# Designing a minibinder against a DUF222 domain-containing protein

The target is a DUF222 domain-containing protein.

Target sequence: MNAMVRPRGGAAIGVLEDLDPVEAAAVLYLRLWCDGAGAQLQVQRDFDRTLGTAHGETALGSLQQLCRLCAEHGRRPLMRHGVGCRCLGADEACFAHFVAAASEPDSEDAILIATLLVRPDLAPCLVDAARTLGLALRRMAIAERRAPTDRLH

Starting binder: MSVEEIGRELKKKFGDLPKIEAYPWGGLVVLVFIFEVNGFEKIVAVAANLETSEEKFLRQAERFTTLGPLTEEQKETLKKIYKYLQELLSR

Here is the predicted structure of the unmutated complex.
């Protein structure tokens, strides 16, 4: 019996700390968004704080669109771990890679991953949402690295 | 030949083993192959045109697949599909 007979989208394949910042953020915000209205407000606050209201609303809309398309038109449910879990699931890794790939110009990887996730007539819409989110998360990662300018101790 | 016609020809040649979907994307044909594996569907995605080598085609298939790595049987099937696809694209 080989591993291909039983792969599961929720199977742990690594740890969050090994992901680059954009990928790690993609997993964390996917988990938060799927946890319900309270966690969704936290996502909104995080995006607003770092990106400002206009860019924050755009990023929030893109995350919402990604999750809606995957839930309503996905080929199968995306499995996720809990927000506090350090383990990285296979589906979560795929989602993170997708968001990162879509933020690169002219990425063939992004369209190919999108067709693994949703029916192909929706793949361009999914890529557009992932690009918007990925660019926002990249901007947030840069801002977080520069925040230490206020360390006065 | 249109991407829709390519999809029909591939389905005719290979039947549902695997199931094949074809879509246009920026001068490429995006192909989705759906293999039945013990009651589950393994999905493989590739993008190709006339200039796509067999090596690139298979590398994409290995990278953009669900349910783990490709089996040798799946690789052999994809090679046959690649060769026929290149015939269709050259028409």
């Amino acid at each position: 019996m080989n591993a291909m007979v039983r792969p599961r989208g929720g199977a742990a394949i690594g740890v969050l700390e090994d992901l680059d910042p954009v990928e790690a953020a993609a997993v964390l915000y996917l988990r938060l968004w799927c946890d319900g209205a309270g966690a969704q407000l936290q996502v909104q606050r995080d995006f607003d704080r770092t990106l400002g209201t206009a860019h924050g609303e755009t990023a929030l809309g893109s995350l919402q669109q990604l999750c809606r398309l995957c839930a309503e038109h996905g080929r199968r449910p995306l499995m996720r771990h809990g927000v506090g879990c350090r383990c990285l699931g296979a589906d979560e890794a795929c989602f993170a890679h997708f968001v990162a790939a879509a933020s690169e110009p002219d990425s063939e990887d992004a369209i190919l991953i999108a067709t693994l996730l949703v029916r192909p007539d929706l793949a361009p819409c999914l890529v557009d949402a992932a690009r918007t989110l990925g660019l926002a998360l990249r901007r947030m990662a840069i801002a977080e690295r520069r925040a230490p300018t206020d360390r006065l101790h | 030949m249109s991407v829709e016609e390519i999809g029909r020809e591939l389905k005719k040649k290979f039947g549902d083993l695997p199931k094949i979907e074809a879509y246009p994307w920026g001068g490429l044909v995006v192909l989705v192959f759906i293999f039945e594996v013990n009651g589950f569907e393994k999905i493989v995605a590739v993008a190709a045109n006339l200039e796509t080598s067999e090596e690139k085609f298979l590398r994409q298939a290995e990278r953009f697949t669900t349910l783990g790595p490709l089996t040798e049987e799946q690789k052999e099937t994809l090679k046959k599909i690649y060769k026929y696809l290149q015939e269709l694209l050259s028409r």

All structures and binding effects described here are computed rather than measured, so however plausible, they remain predictions.

## The binder's sheet and a nearby loop

What happens with I43P, in the binder's third strand, where isoleucine rests against the target's R75 and L116?

The mutation is predicted to strengthen binding, and this design becomes the template, the best so far and the basis for the next round. Proline keeps both contacts while the binder repositions: its E21 reaches the target's P120, and its K56 and Q60 let go of the target's E108 and L112, respectively. The compact, rigid ring may allow a better seating.

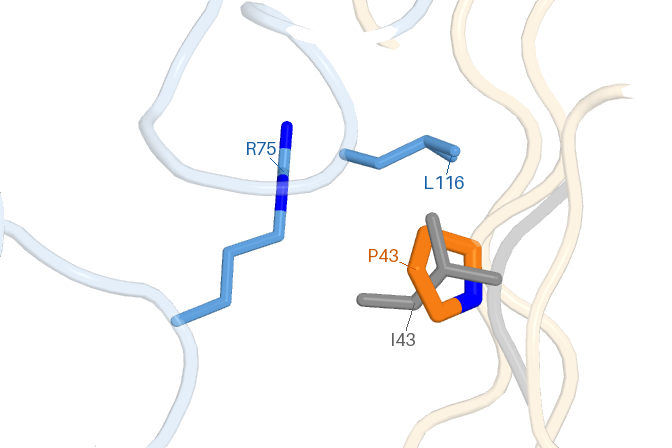
I43P beside the target's R75 and L116, with the old side chain gray, the new one orange and target residues blue. These views use one predicted model apiece and draw its polar contacts as dashes; the description keeps to bonds found in a majority of the models.

How does V46A fare, shortening a third-strand valine that only grazes the target's L112?

It is predicted to weaken binding, so the template keeps valine. Alanine still grazes L112, but the binder moves, gaining some contacts while its E21 leaves the target's P120 and its P43 leaves R75. Valine, which favors strands, may help support the sheet.

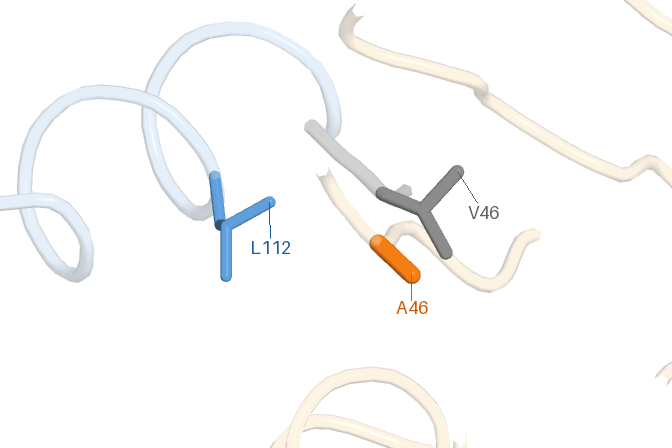
V46A near the target's L112.

What does F64Y do to a binder loop whose phenylalanine lies against the target's D109, L112 and I113?

Predicted binding is essentially unchanged, and phenylalanine stays. Tyrosine keeps those contacts and adds a hydrogen bond to D109, which perhaps only repays the cost of drawing its hydroxyl out of water.

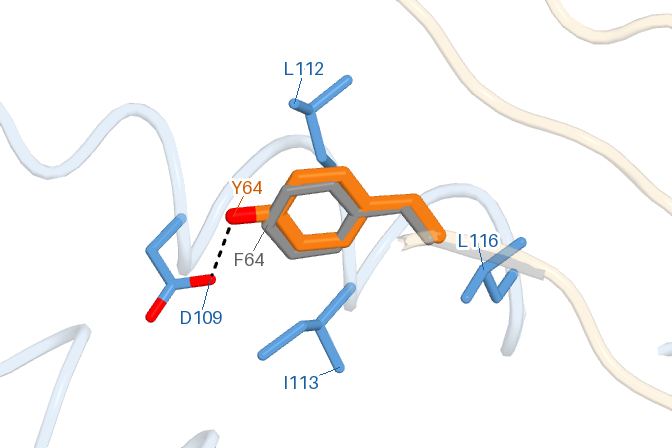
F64Y with the target's D109, L112, I113 and L116.

What about I34N, at a second-strand position that just brushes the target's R75?

This mutation is predicted to diminish binding sharply and is dropped. Asparagine brushes R75 too, so the contacts do not explain the result. A polar side chain might unsettle the binder's own hydrophobic packing.

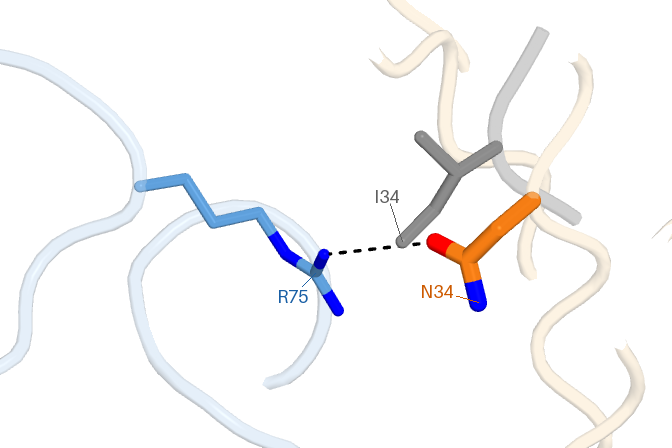
I34N near the target's R75.

## Facing the target's E108 and D109

What follows from A47R, which replaces a third-strand alanine touching the target's E108?

The round leaves predicted binding about level, and the template stands. With the binder slightly differently placed, arginine forms salt bridges with the target's E108 and D109, hydrogen-bonds to the E108 backbone and touches L112. Immobilizing and desolvating such a long, charged side chain may cancel those gains.

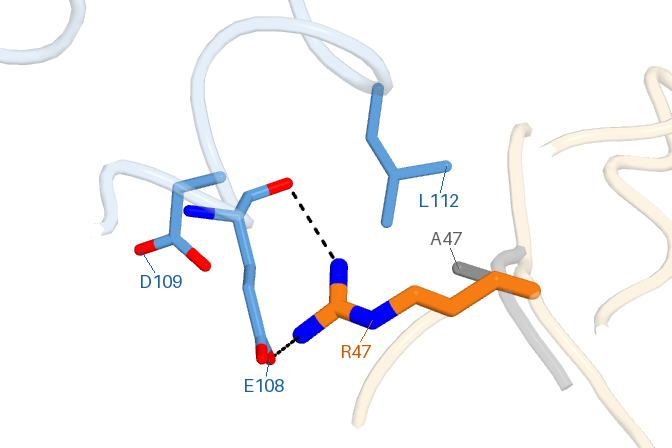
A47R with the target's E108, D109 and L112.

How does F64M turn out, putting methionine where the binder's ring meets the target's D109, L112 and I113?

Methionine is predicted to weaken binding and is not kept. It reaches the same residues, but a flexible chain probably covers them less snugly than the flat ring of phenylalanine or tyrosine.

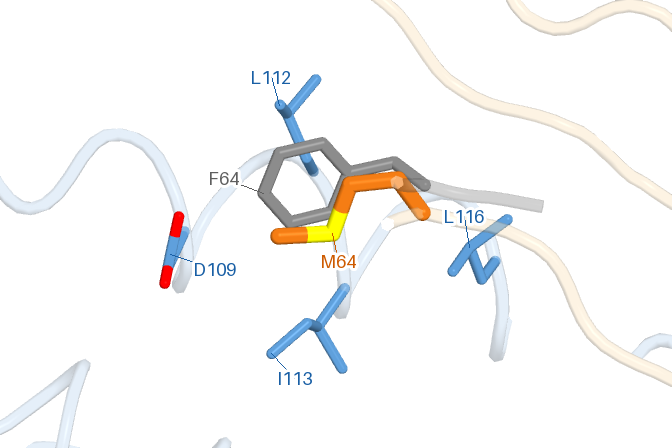
F64M with the target's D109, L112, I113 and L116.

What is the effect of R63H, in the binder's second helix, where arginine forms a salt bridge with the target's D109?

Little change in binding is predicted, and arginine remains. The binder shifts, and histidine makes no lasting contact with the target. This salt bridge appears dispensable, possibly because water competes well for both charges.

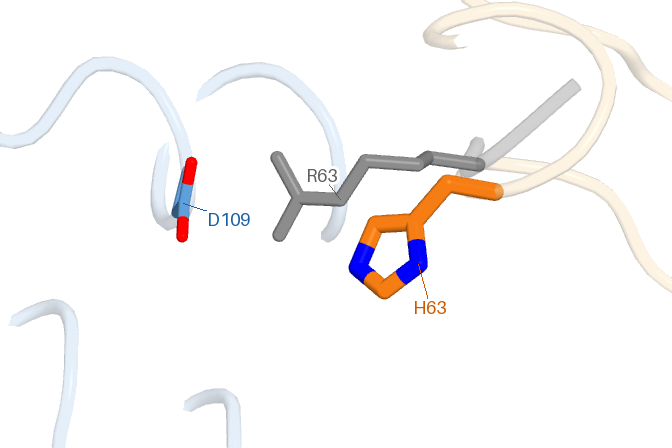
R63H near the target's D109.

## Around the target's R75 and its helical surface

Where does V32E lead, replacing a second-strand valine that sits against the target's T115?

It is predicted to weaken binding greatly, so valine stays. Glutamate still touches T115 and pairs with the target's R75, but the binder moves and its E21 loses both R75 and P120. The new charge seems to compete with an existing partner, and may also be costly to bury.

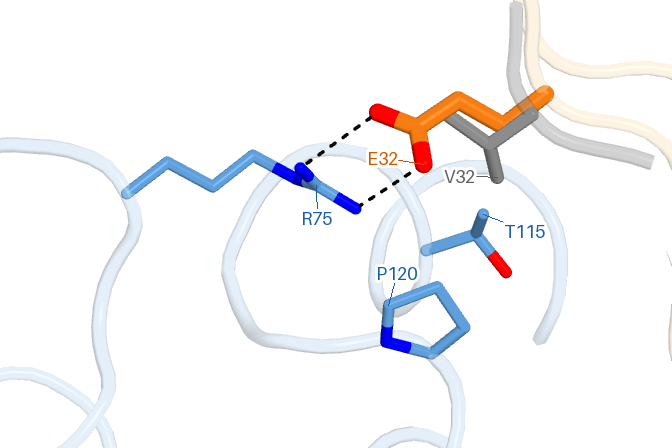
V32E with the target's R75, T115 and P120.

What comes of F64R, with arginine replacing the binder's ring against the target's D109, L112 and I113?

A steep loss of binding is predicted, and the mutation is discarded. The complex cannot be modelled reliably, so no new contacts can be assigned. Although acidic D109 is close, a charge is probably a poor cover for L112 and I113.

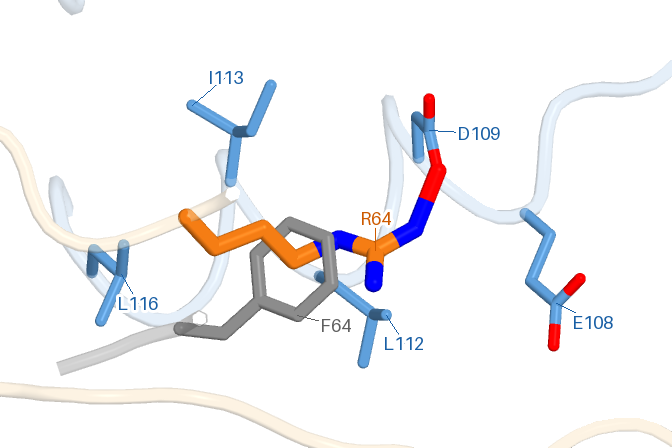
F64R with the target's E108, D109, L112, I113 and L116.

How does the binder respond to E21K, reversing a first-strand charge that pairs with the target's R75 while its side chain touches P120?

The reversal is predicted to diminish binding severely, and glutamate is retained. Lysine finds no stable partner, and as the binder shifts, its P43 also leaves R75. The lost salt bridge is a likely cause, perhaps compounded by repulsion.

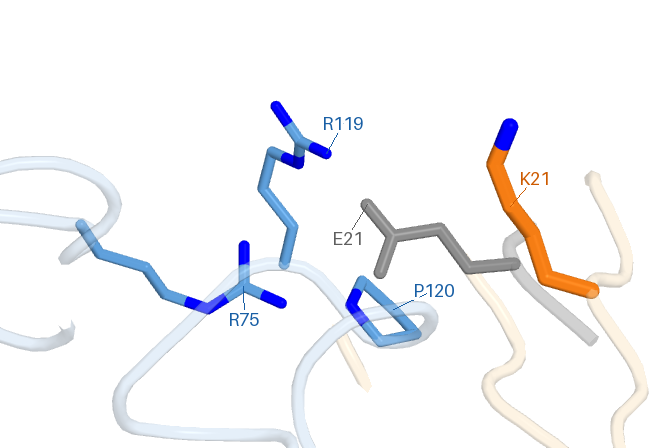
E21K with the target's R75, R119 and P120.

And what of E21A, which trims away the same binder side chain, partner to the target's R75 and P120?

Alanine too is predicted to weaken binding greatly and is set aside. No dependable binding arrangement emerges. Since alanine carries no charge, repulsion alone cannot explain both rounds, which suggests that glutamate itself contributes.

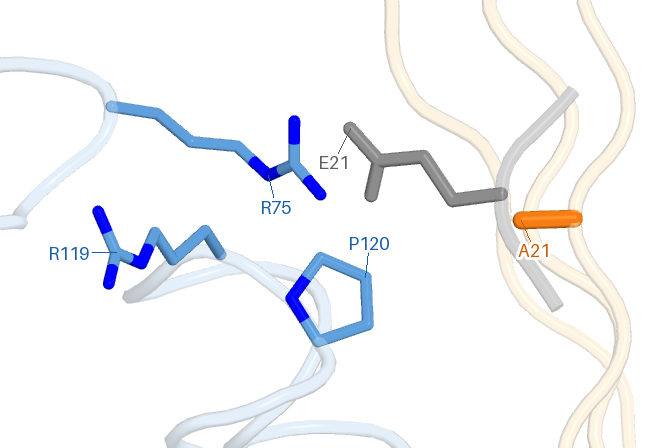
E21A with the target's R75, R119 and P120.

## The binder's loops

What does T65E bring to a loop position where threonine lightly touches the target's L116?

The mutation is predicted to diminish binding, leaving the template as it is. Glutamate holds no contact with the target, and the binder shifts so that its W25 meets the target's A123 and V127. Threonine may help shape the loop that carries the binder's F64.

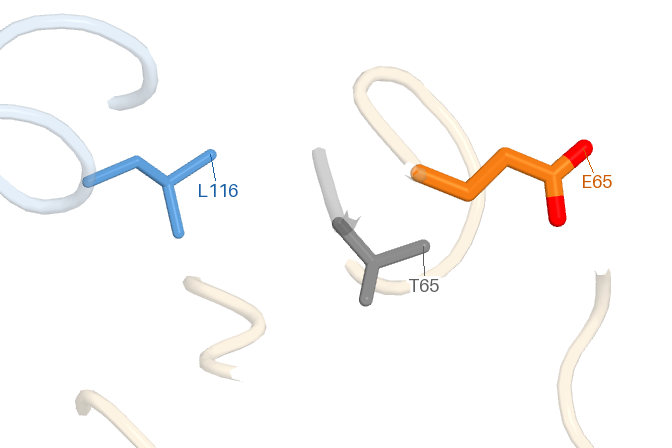
T65E near the target's L116.

What happens with G26R, at a loop glycine that has no persistent contact with the target?

Arginine is predicted to boost binding, and this design becomes the new template. The side chain lies against the target's D106 and forms a salt bridge with it. It probably helps by engaging another acidic residue without displacing existing contacts.

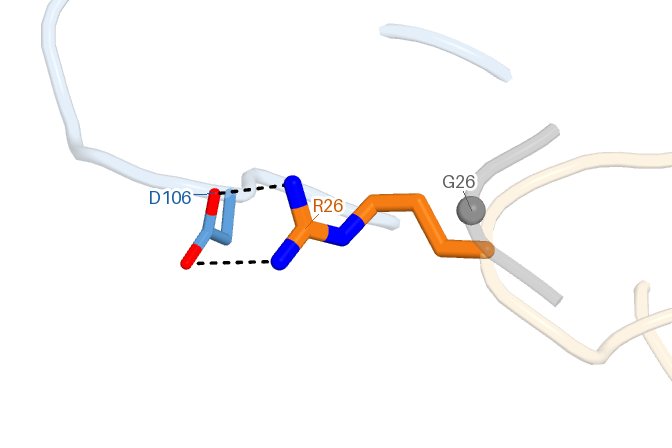
G26R beside the target's D106.

How does F64A fare on this template, removing the binder's ring from the target's D109, L112 and I113?

It is predicted to weaken binding drastically, so phenylalanine stays. Alanine reaches only L112, and the binder rearranges, separating its R26 from the target's D106 and its E21 from P120. Contacts gained elsewhere evidently do not replace the ring, which seems to anchor the interface.

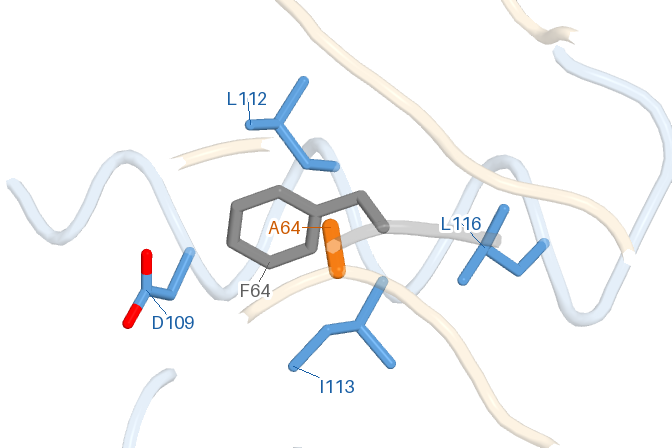
F64A with the target's D109, L112, I113 and L116.

What results from T65V, swapping a hydroxyl for a methyl in the binder residue that skims the target's L116?

Despite the similar shape, valine is predicted to diminish binding sharply and is not adopted. It has no lasting target contact, and the binder's W25, R26 and P43 lose packing against the target's E108, D106 and R75, respectively. Both replacements lack threonine's hydroxyl, which may steady the loop, though the contacts do not establish this.

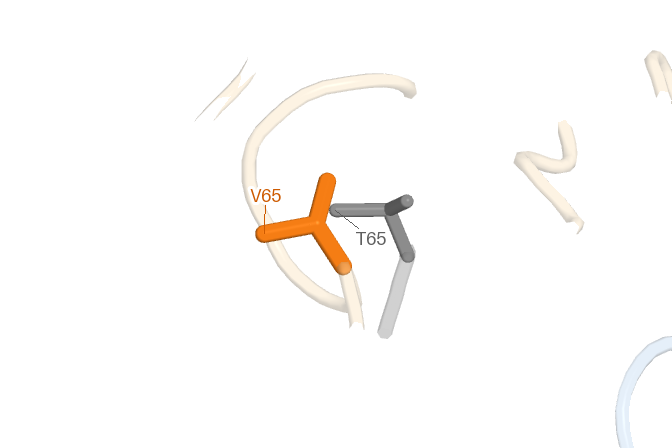
T65V, with the old binder laid onto the new pose and no target residue close enough to draw.

## The interface as a whole

The best design carries I43P and G26R, which together are predicted to strengthen binding greatly over the starting binder. Its interface is modelled with confidence.

Final binder: MSVEEIGRELKKKFGDLPKIEAYPWRGLVVLVFIFEVNGFEKPVAVAANLETSEEKFLRQAERFTTLGPLTEEQKETLKKIYKYLQELLSR

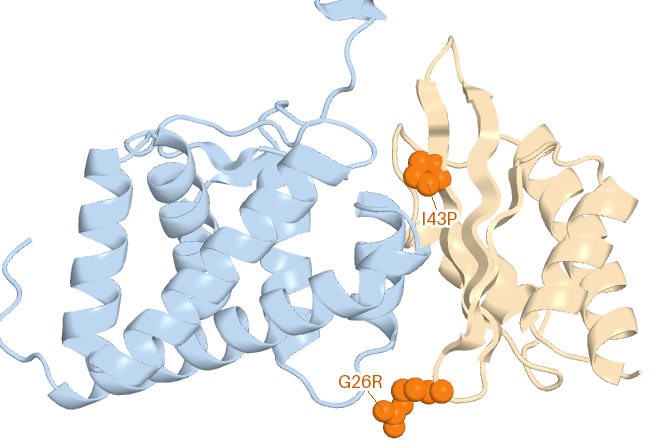
The final complex, with the target pale blue, the binder pale orange and side chains that differ from the start as orange spheres.

The predictions favor a binder that covers the target's hydrophobic helical surface and matches the charges beside it. Binder position 64 needs an aromatic ring, phenylalanine or tyrosine, over the target's L112 and I113. Position 21 favors glutamate for the target's R75, position 26 arginine for D106, and position 43 proline against R75 and L116. The binder's Y23 and W25, both untested, add packing against the target's P120 and I111, respectively.

The predictions also favor keeping the binder's V32, as well as I34, V46 and T65, which seem to matter despite little direct contact. They argue against a small, flexible or charged residue at binder position 64, a competing acid at 32 and loss of the acid at 21. Salt bridges from binder positions 47 and 63 to the target's E108 or D109 make little predicted difference.